Designing an antibody Fv against molybdopterin synthase sulfur carrier subunit

Our target is the molybdopterin synthase sulfur carrier subunit from Acinetobacter.

Target sequence: MQKISVQIEGFGAVTRWLPSDLQLEFDAPVHIAAVLEQLGQQYPQAQASIQQCACAIADRLVSRQDALNTDSSLVLLSPVAGG

Starting Fv, numbered sequentially along each chain: VH: EVQLVESGGGLVQPGGSLRLSCAASGFNLSEAVMNWVRQAPGKGLEWVGEIKEFLKRVTTHYAESVKGRFTISRDDSKNSLYLQMNSLKTEDTAVYYCARHPDYLYYPGEDFDYGNPWGQGTTVTVSS VL: DIVMTQTPLSLSVTPGQPASISCKSSQSLLDFWGNNLLNWVLQKPGQSPQRLIYEGSNRDSGVPDRFSGSGSGTDFTLKISRVEAEDVGVYYCMQTRTPPTFGQGTKLEIK

The two are predicted to dock like this:
Amino acid sequence: MQKISVQIEGFGAVTRWLPSDLQLEFDAPVHIAAVLEQLGQQYPQAQASIQQCACAIADRLVSRQDALNTDSSLVLLSPVAGG
Amino acid sequence: EVQLVESGGGLVQPGGSLRLSCAASGFNLSEAVMNWVRQAPGKGLEWVGEIKEFLKRVTTHYAESVKGRFTISRDDSKNSLYLQMNSLKTEDTAVYYCARHPDYLYYPGEDFDYGNPWGQGTTVTVSS
Amino acid sequence: DIVMTQTPLSLSVTPGQPASISCKSSQSLLDFWGNNLLNWVLQKPGQSPQRLIYEGSNRDSGVPDRFSGSGSGTDFTLKISRVEAEDVGVYYCMQTRTPPTFGQGTKLEIK
Repeated sequence: MQKISVQIEGFGAVTRWLPSDLQLEFDAPVHIAAVLEQLGQQYPQAQASIQQCACAIADRLVSRQDALNTDSSLVLLSPVAGG
Repeated sequence: EVQLVESGGGLVQPGGSLRLSCAASGFNLSEAVMNWVRQAPGKGLEWVGEIKEFLKRVTTHYAESVKGRFTISRDDSKNSLYLQMNSLKTEDTAVYYCARHPDYLYYPGEDFDYGNPWGQGTTVTVSS
Repeated sequence: DIVMTQTPLSLSVTPGQPASISCKSSQSLLDFWGNNLLNWVLQKPGQSPQRLIYEGSNRDSGVPDRFSGSGSGTDFTLKISRVEAEDVGVYYCMQTRTPPTFGQGTKLEIK
């Protein structure tokens, strides 16, 4: 069973509800949607904000349906114009 | 009015180097994803590389055919984009365009209606 | 890389008649916000490229209303309701969801 570490970083409104330097562990492969579901379970007050975020890895937007197979840094981006 | 003007093209021998410039007006380069796109004689358009800002850091990406040989940079004080081309090959012969895309980390629709996002091009010929 | 496939590659049209160009992508071009990251670009003979349509269906300023873009996800169409002599050139679809890629181009000529 391959374990991977997923670091979570937020930008915008979502940062009100999540701690800095947040890291979660998963068995690979894991879909980004499942990562966000677990994040929302741990931080219920963040759930609505998480649902409004786009996701990025490195400098590229990614889909919640994408799977992670290796240690990753997942960025949650709140809408700039709408917040 | 958005305007992009490329310069610096010319004739160069294989293995040589050339630096292209793209002067931008009507917008700040730091607020957009800037690209170099080339067109070999009689061929279609080919993406060369991009420069953008992500999380207040400048990042670049390159097509595999030019990676390690070409470098994109910008000078925000001159609002200018550059393409440094090293180890040139005959297959690099093309018209080179700079082009603007909205930054997908900003709401894309807010930056899209600024006129033609393509420059006029500058010709690079790599020949013995 | 997202592969962009255009059809037809060549089109010969009598002035005043409609034209239609198809572009299909190997992956969805929708972003999280619901935008189709697909542009249509025209290169007239001897000129640099010019953008006609952005985000699948939005005309740039100054583009005549006889040009329209439609489609979503992986299937997109550019239509010209009445072709004019000034419309000759090569039309490219271009995606910007990942590092940009282009269709092969469709050359439009007047009969």

All the structures and binding effects we discuss are predicted by computation, and none has been measured.

We begin with VL Trp33Phe in CDR-L1, where the tryptophan rests against target Ala54 and Pro79. The variant is a poorer predicted binder, so the start remains our working design. The model cannot place it reliably on the target. Perhaps the smaller ring covers too little of this nonpolar patch.

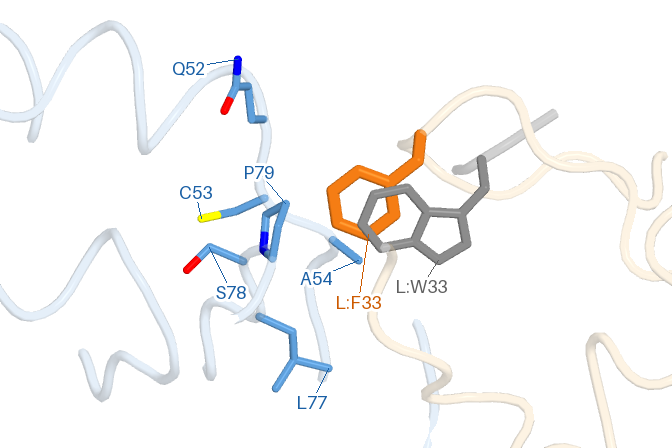
VL Trp33Phe near target Gln52, Ala54 and Pro79, with the old side chain gray, the new one orange and target residues blue. Dashes in these pictures mark polar contacts in a single prediction; the text counts only contacts that most of the models share.

Next comes VL Phe32Tyr + Trp33Phe + Asn36Met + Thr96His. VL Phe32 touches target Gln52, Cys53, Ala54 and Arg64, VL Trp33 sits as before, and the other two have no steady partner. The combination scores below the working design. Its placement is uncertain, and although it includes the substitution we just saw, we cannot apportion the blame.

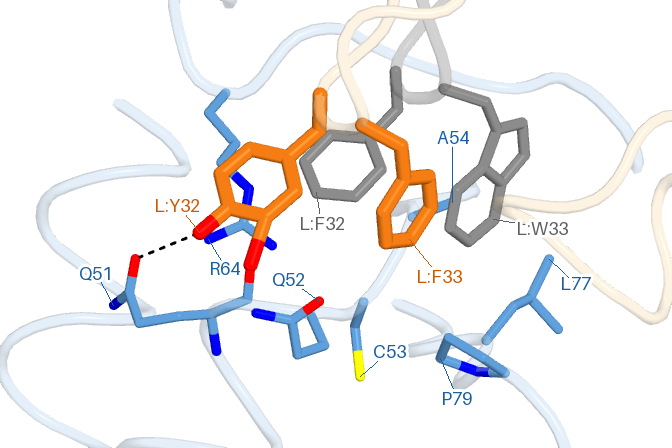
VL Phe32Tyr + Trp33Phe near target Gln52, Ala54, Arg64 and Pro79.

Now consider VL Asp31Leu, at a CDR-L1 aspartate with no stable target contact. This is predicted to boost binding, and it becomes the working design. The leucine meets target Leu61, while VH His61 settles against target Asp59. A hydrophobic side chain probably suits the neighboring target leucine better than a carboxylate does.

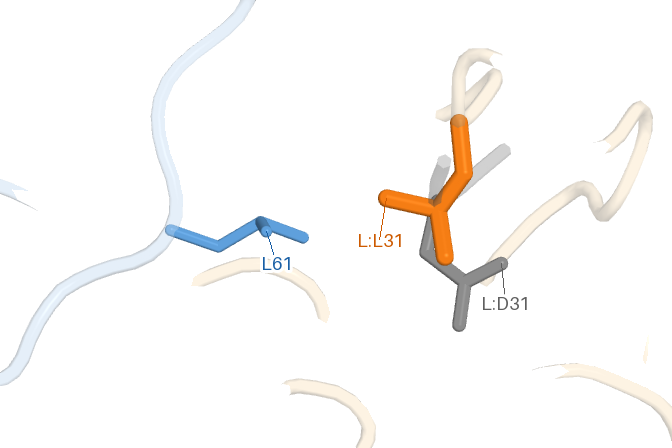
VL Asp31Leu beside target Leu61.

In CDR-H2, VH Leu55Asn changes a leucine that leans on target Phe11. By the model, this variant is less likely to bind. No dependable pose emerges, but a polar amide is plausibly a poor replacement for hydrocarbon against an aromatic ring.

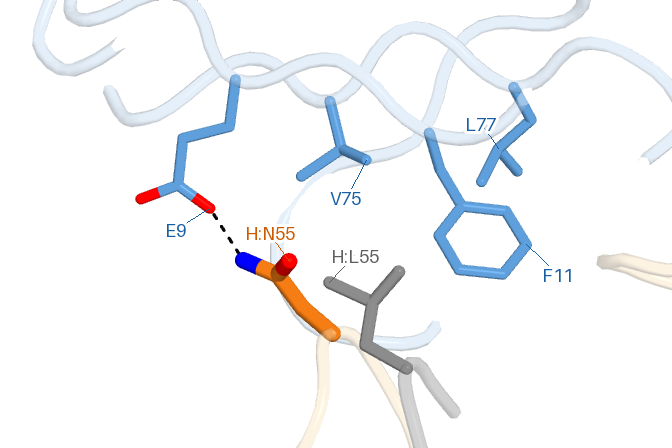
VH Leu55Asn near target Glu9, Phe11, Val75 and Leu77.

Next door, VH Phe54Gln replaces a ring lying across target Ala56, Ala58, Asp59 and Val75. The result scores far below the working design. Its binding geometry is unresolved. The small target alanines probably leave room for a broad, flat side chain, which flexible, polar glutamine cannot imitate.

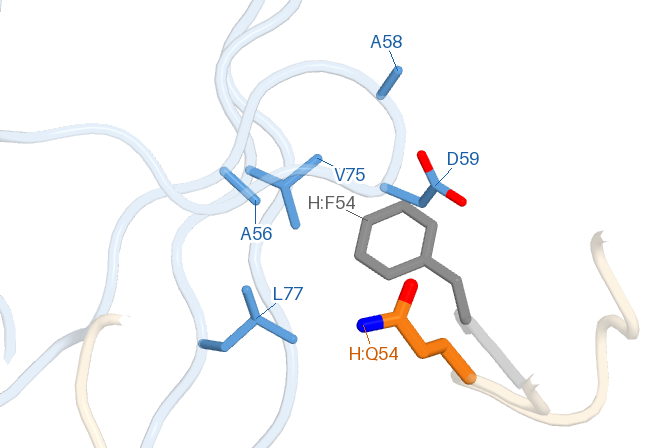
VH Phe54Gln, laid onto the earlier design's pose, near target Ala56, Ala58, Asp59 and Val75.

With VH Leu55Trp we return to the leucine facing target Phe11. This is a much poorer predicted binder, again without a trustworthy pose. Since both a polar residue and a bulky aromatic lose here, the site seems to want a nonpolar side chain of moderate size.

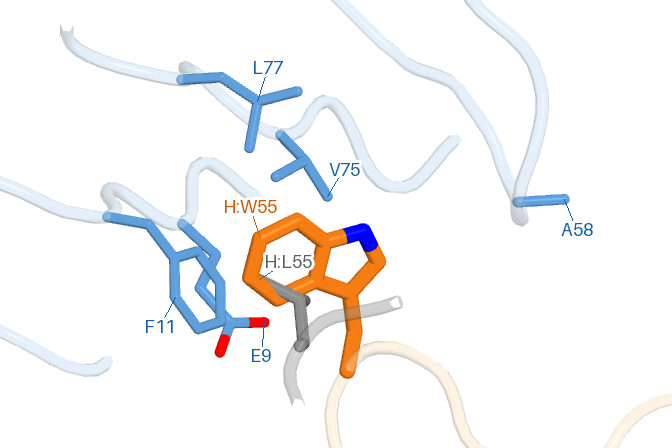
VH Leu55Trp near target Phe11, Ala58, Val75 and Leu77.

The following step spans both CDR3 loops: VH Tyr107Phe + VH Pro108Leu + VL Arg97Lys + VL Thr98Gly. The tyrosine touches target Val80, the proline touches target Pro79, the arginine forms a salt bridge with target Asp66, and the threonine has no regular partner. Together they give a better predicted binder, and we carry all four forward.

VH Phe107 now makes a backbone-to-backbone hydrogen bond with target Val80, and VH Leu108 reaches target Phe11 and Leu77. VH Tyr104 and VL Trp33 also gather around target Leu77, while neither new VL residue holds a steady contact. Fuller coverage of the target's hydrophobic strands may explain the gain, though this step singles out no substitution.

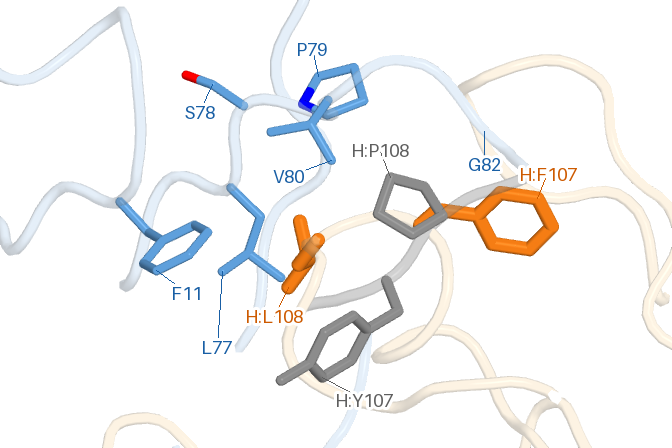
VH Tyr107Phe + Pro108Leu near target Phe11, Leu77, Pro79 and Val80, with the old binder laid onto the new pose.

VH Lys52Arg alters a CDR-H2 lysine that lies against target Asp59 and forms a salt bridge with it. The swap is predicted to diminish binding. Yet arginine keeps the bridge and adds a hydrogen bond to that aspartate's backbone, so the contacts do not explain the loss.

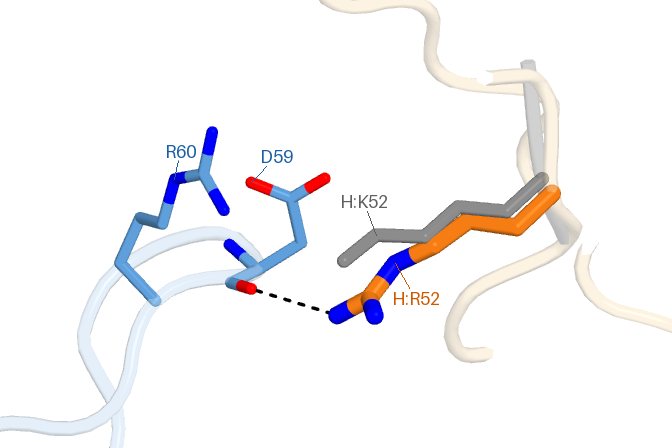
VH Lys52Arg beside target Asp59 and Arg60.

In CDR-H3 we try VH Tyr104Asp. The tyrosine touches target Leu61 and Leu77 and hydrogen-bonds to the backbone of target Asp59. The variant scores below the working design. Aspartate gains a salt bridge with target Arg60 and a hydrogen bond to the backbone of target Leu61, but neither it nor VH Leu108 reaches target Leu77. The polar gains apparently fail to repay the lost hydrophobic cover.

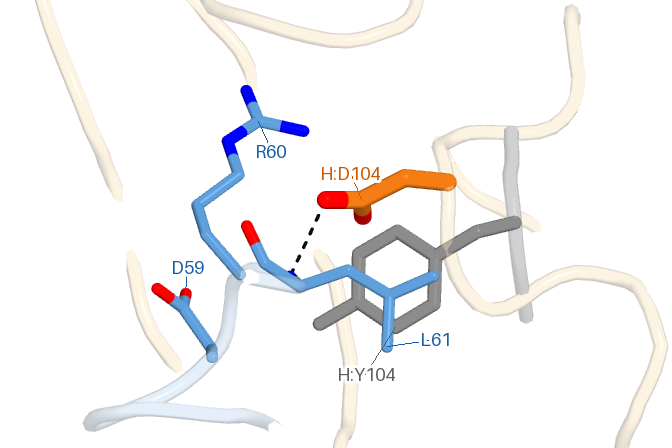
VH Tyr104Asp near target Asp59, Arg60 and Leu61, with the old binder laid onto the new pose.

VL Thr96His now appears alone, at a CDR-L3 position with no consistent target contact. The model finds it less likely to bind. Histidine gains no partner, while VH Tyr104 and Leu108 both leave target Leu77, which suggests an indirect disturbance of CDR-H3.

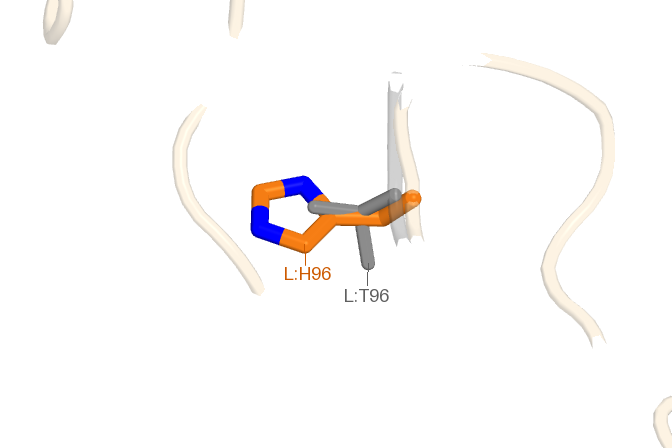
VL Thr96His, with no target residue close enough to draw.

Then we take VL Trp33Asp. The tryptophan currently covers target Ala54, Leu77 and Pro79 and hydrogen-bonds to the backbone of target Gln52. We get a poorer predicted binder. Aspartate holds none of these contacts and the pose shifts, probably because a short, charged group cannot cover this nonpolar surface.

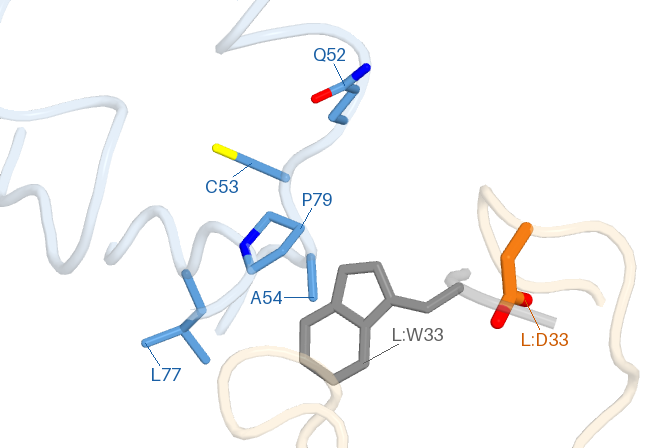
VL Trp33Asp near target Gln52, Ala54, Leu77 and Pro79.

Our next step is VH Phe54Tyr + VH Thr59Lys + VH Gly109Phe + VL Trp33Gln. The old phenylalanine touches target Ala58 and Asp59, the threonine hydrogen-bonds to that aspartate, the glycine grazes target Val80, and the tryptophan sits as just described. The set is predicted to diminish binding.

In a shifted pose, VH Tyr54 hydrogen-bonds to the backbone of target Ala58, VH Phe109 meets target Pro79, and VL Gln33 hydrogen-bonds to target Gln52. VH Lys59 only brushes target Asp59, despite their opposite charges. Losing the threonine's hydrogen bond and the tryptophan's broad surface may outweigh the additions, but we cannot separate the effects.

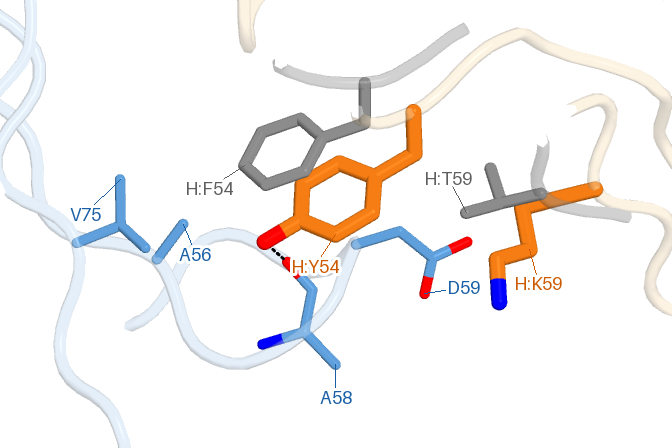
VH Phe54Tyr + Thr59Lys near target Ala56, Ala58, Asp59 and Val75.

VL Lys97Phe replaces a CDR-L3 lysine that has no steady partner at this stage. It scores about level with the working design, so we keep the lysine. The ring reaches target Leu61, and VH Phe54 picks up target Leu77, but these added contacts bring no evident benefit.

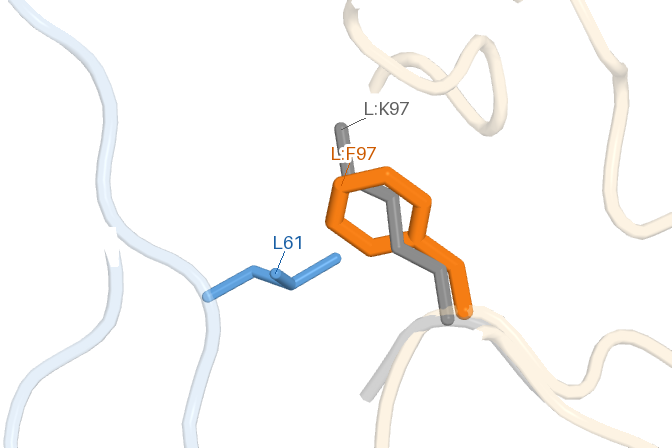
VL Lys97Phe beside target Leu61.

With VH Leu108Ile we reshape the CDR-H3 side chain touching target Phe11 and Leu77. The isomer is less likely to bind, by the model. It contacts target Pro79 and Val80 instead, and VL Trp33 loses target Leu77 and Pro79. Branching closer to the backbone may steer the side chain away from the strands.

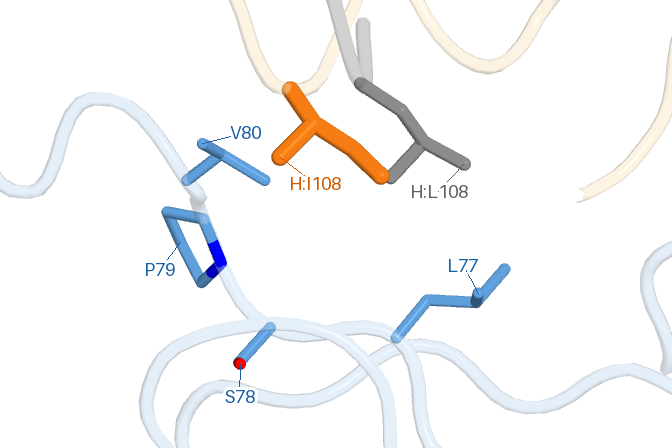
VH Leu108Ile near target Leu77, Pro79 and Val80, with the old binder laid onto the new pose.

Back in CDR-L1, VL Gly34Asp changes a glycine with no lasting target contact. It scores above the working design and takes its place. The aspartate has no steady partner either, so any benefit is presumably indirect, perhaps through loop shape. VH Phe54 gains target Ala56 and Leu77, and VH Lys52 takes over from VH Tyr104 in hydrogen-bonding to the backbone of target Asp59. Against that, VH Leu108 leaves target Phe11, and VL Trp33 loses its bond to target Gln52.

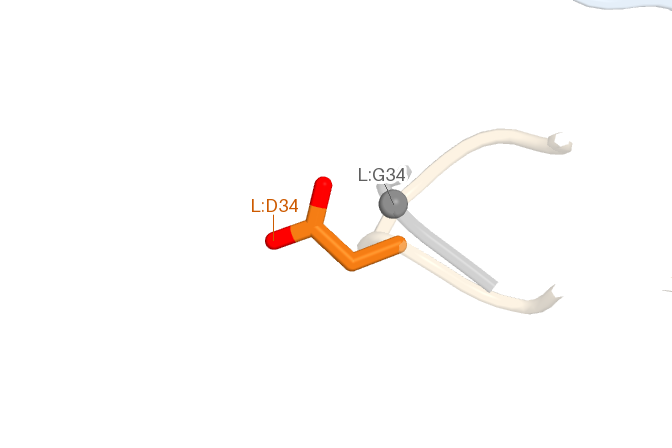
VL Gly34Asp, with the old binder laid onto the new pose and no target residue close enough to draw.

VL Gly98Thr restores the original CDR-L3 residue where the glycine's backbone now hydrogen-bonds to target Arg60. The reversal is predicted to diminish binding sharply. That bond disappears, as does the salt bridge from VH Glu50 to the same arginine. Glycine therefore matters in this design, probably by letting the backbone approach closely.

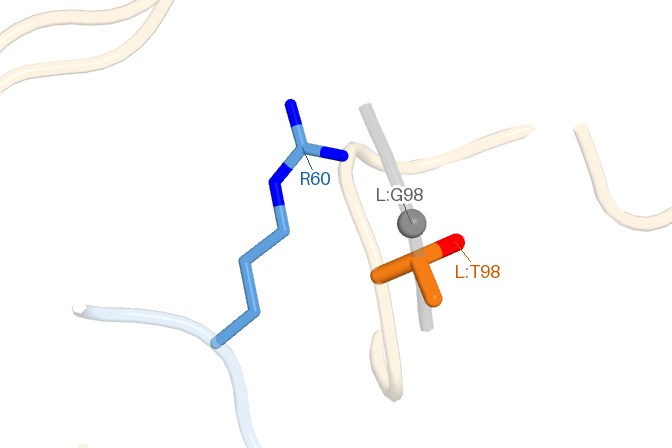
VL Gly98Thr beside target Arg60.

Now take VH Phe54Ser + VH Leu105Met + VH Leu108Trp + VL Phe32Met. VH Phe54 covers target Ala56, Ala58, Asp59 and Leu77, and VH Leu105 skims target Val80. VH Leu108 touches target Leu77 and pairs backbones with target Val80, while VL Phe32 meets target Cys53 and Ala54. This is a far poorer predicted binder, which the model cannot position with confidence. Losing the ring at VH position 54 is a suspect, given the glutamine result, but any of the four could contribute.

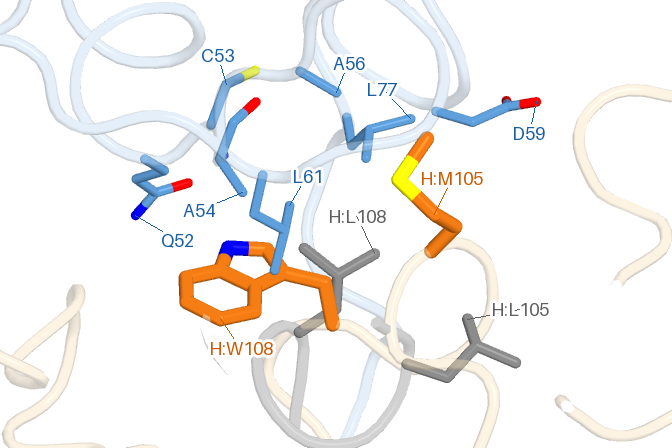
VH Leu105Met + Leu108Trp near target Ala54, Ala56, Leu61 and Leu77.

We revisit VH Lys52Arg in the current working design, where the lysine engages both the side chain and backbone of target Asp59, close to target Arg60. It scores far below the working design. Arginine keeps those interactions, but the pose moves, separating VH Phe54 from target Ala56 and VH Phe107 from target Leu61, and breaking the backbone bond between VH Leu108 and target Val80. The larger group may be hard to accommodate, which would fit both arginine results.

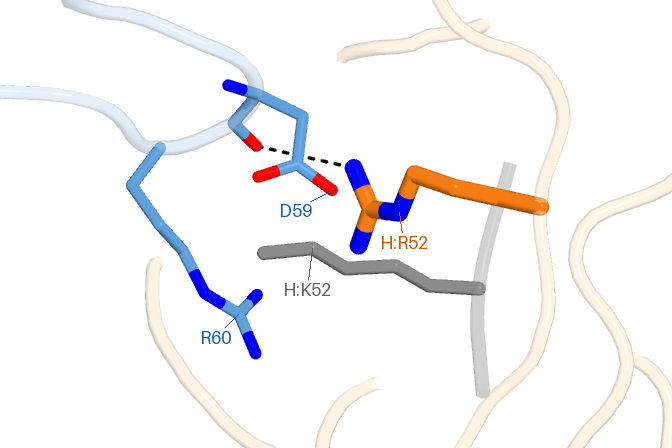
VH Lys52Arg beside target Asp59 and Arg60.

The best design overall carries VH Tyr107Phe + Pro108Leu and VL Asp31Leu + Gly34Asp + Arg97Lys + Thr98Gly. It is a far better predicted binder than the start, with moderate confidence in its modelled interface.

Final design: VH: EVQLVESGGGLVQPGGSLRLSCAASGFNLSEAVMNWVRQAPGKGLEWVGEIKEFLKRVTTHYAESVKGRFTISRDDSKNSLYLQMNSLKTEDTAVYYCARHPDYLYFLGEDFDYGNPWGQGTTVTVSS VL: DIVMTQTPLSLSVTPGQPASISCKSSQSLLLFWDNNLLNWVLQKPGQSPQRLIYEGSNRDSGVPDRFSGSGSGTDFTLKISRVEAEDVGVYYCMQTKGPPTFGQGTKLEIK

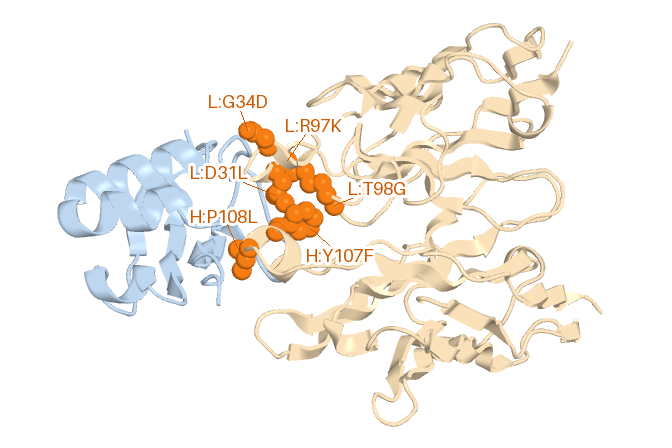
The whole final complex, with the target pale blue, the binder pale orange and side chains that differ from the start as orange spheres.

So what does this target want? Around its Asp59 and Arg60 loop, the predictions favor closely fitted polar partners. VH Lys52, Thr59 and His61 surround the aspartate, while VH Glu50 and the backbone of VL Gly98 hold the arginine. VL Lys97 pairs with target Asp66 in the final model, although that position tolerated phenylalanine earlier.

Across the target's nonpolar surface, they favor hydrophobic side chains of particular shapes: a ring at VH Phe54 over target Ala56 and Ala58, medium-sized VH Leu55 on target Phe11, VH Tyr104 and Leu108 on target Leu77, and VL Leu31 on target Leu61. They also prefer VL Trp33 and Asp34, though neither has a steady contact in the final model.

The predictions argue against trading those hydrophobic residues for small polar ones, adding bulk at VH positions 52 and 55 or VL positions 96 and 98, and moving the branch at VH position 108. In these models, a new hydrogen bond or salt bridge is no assurance of better binding when it costs hydrophobic packing.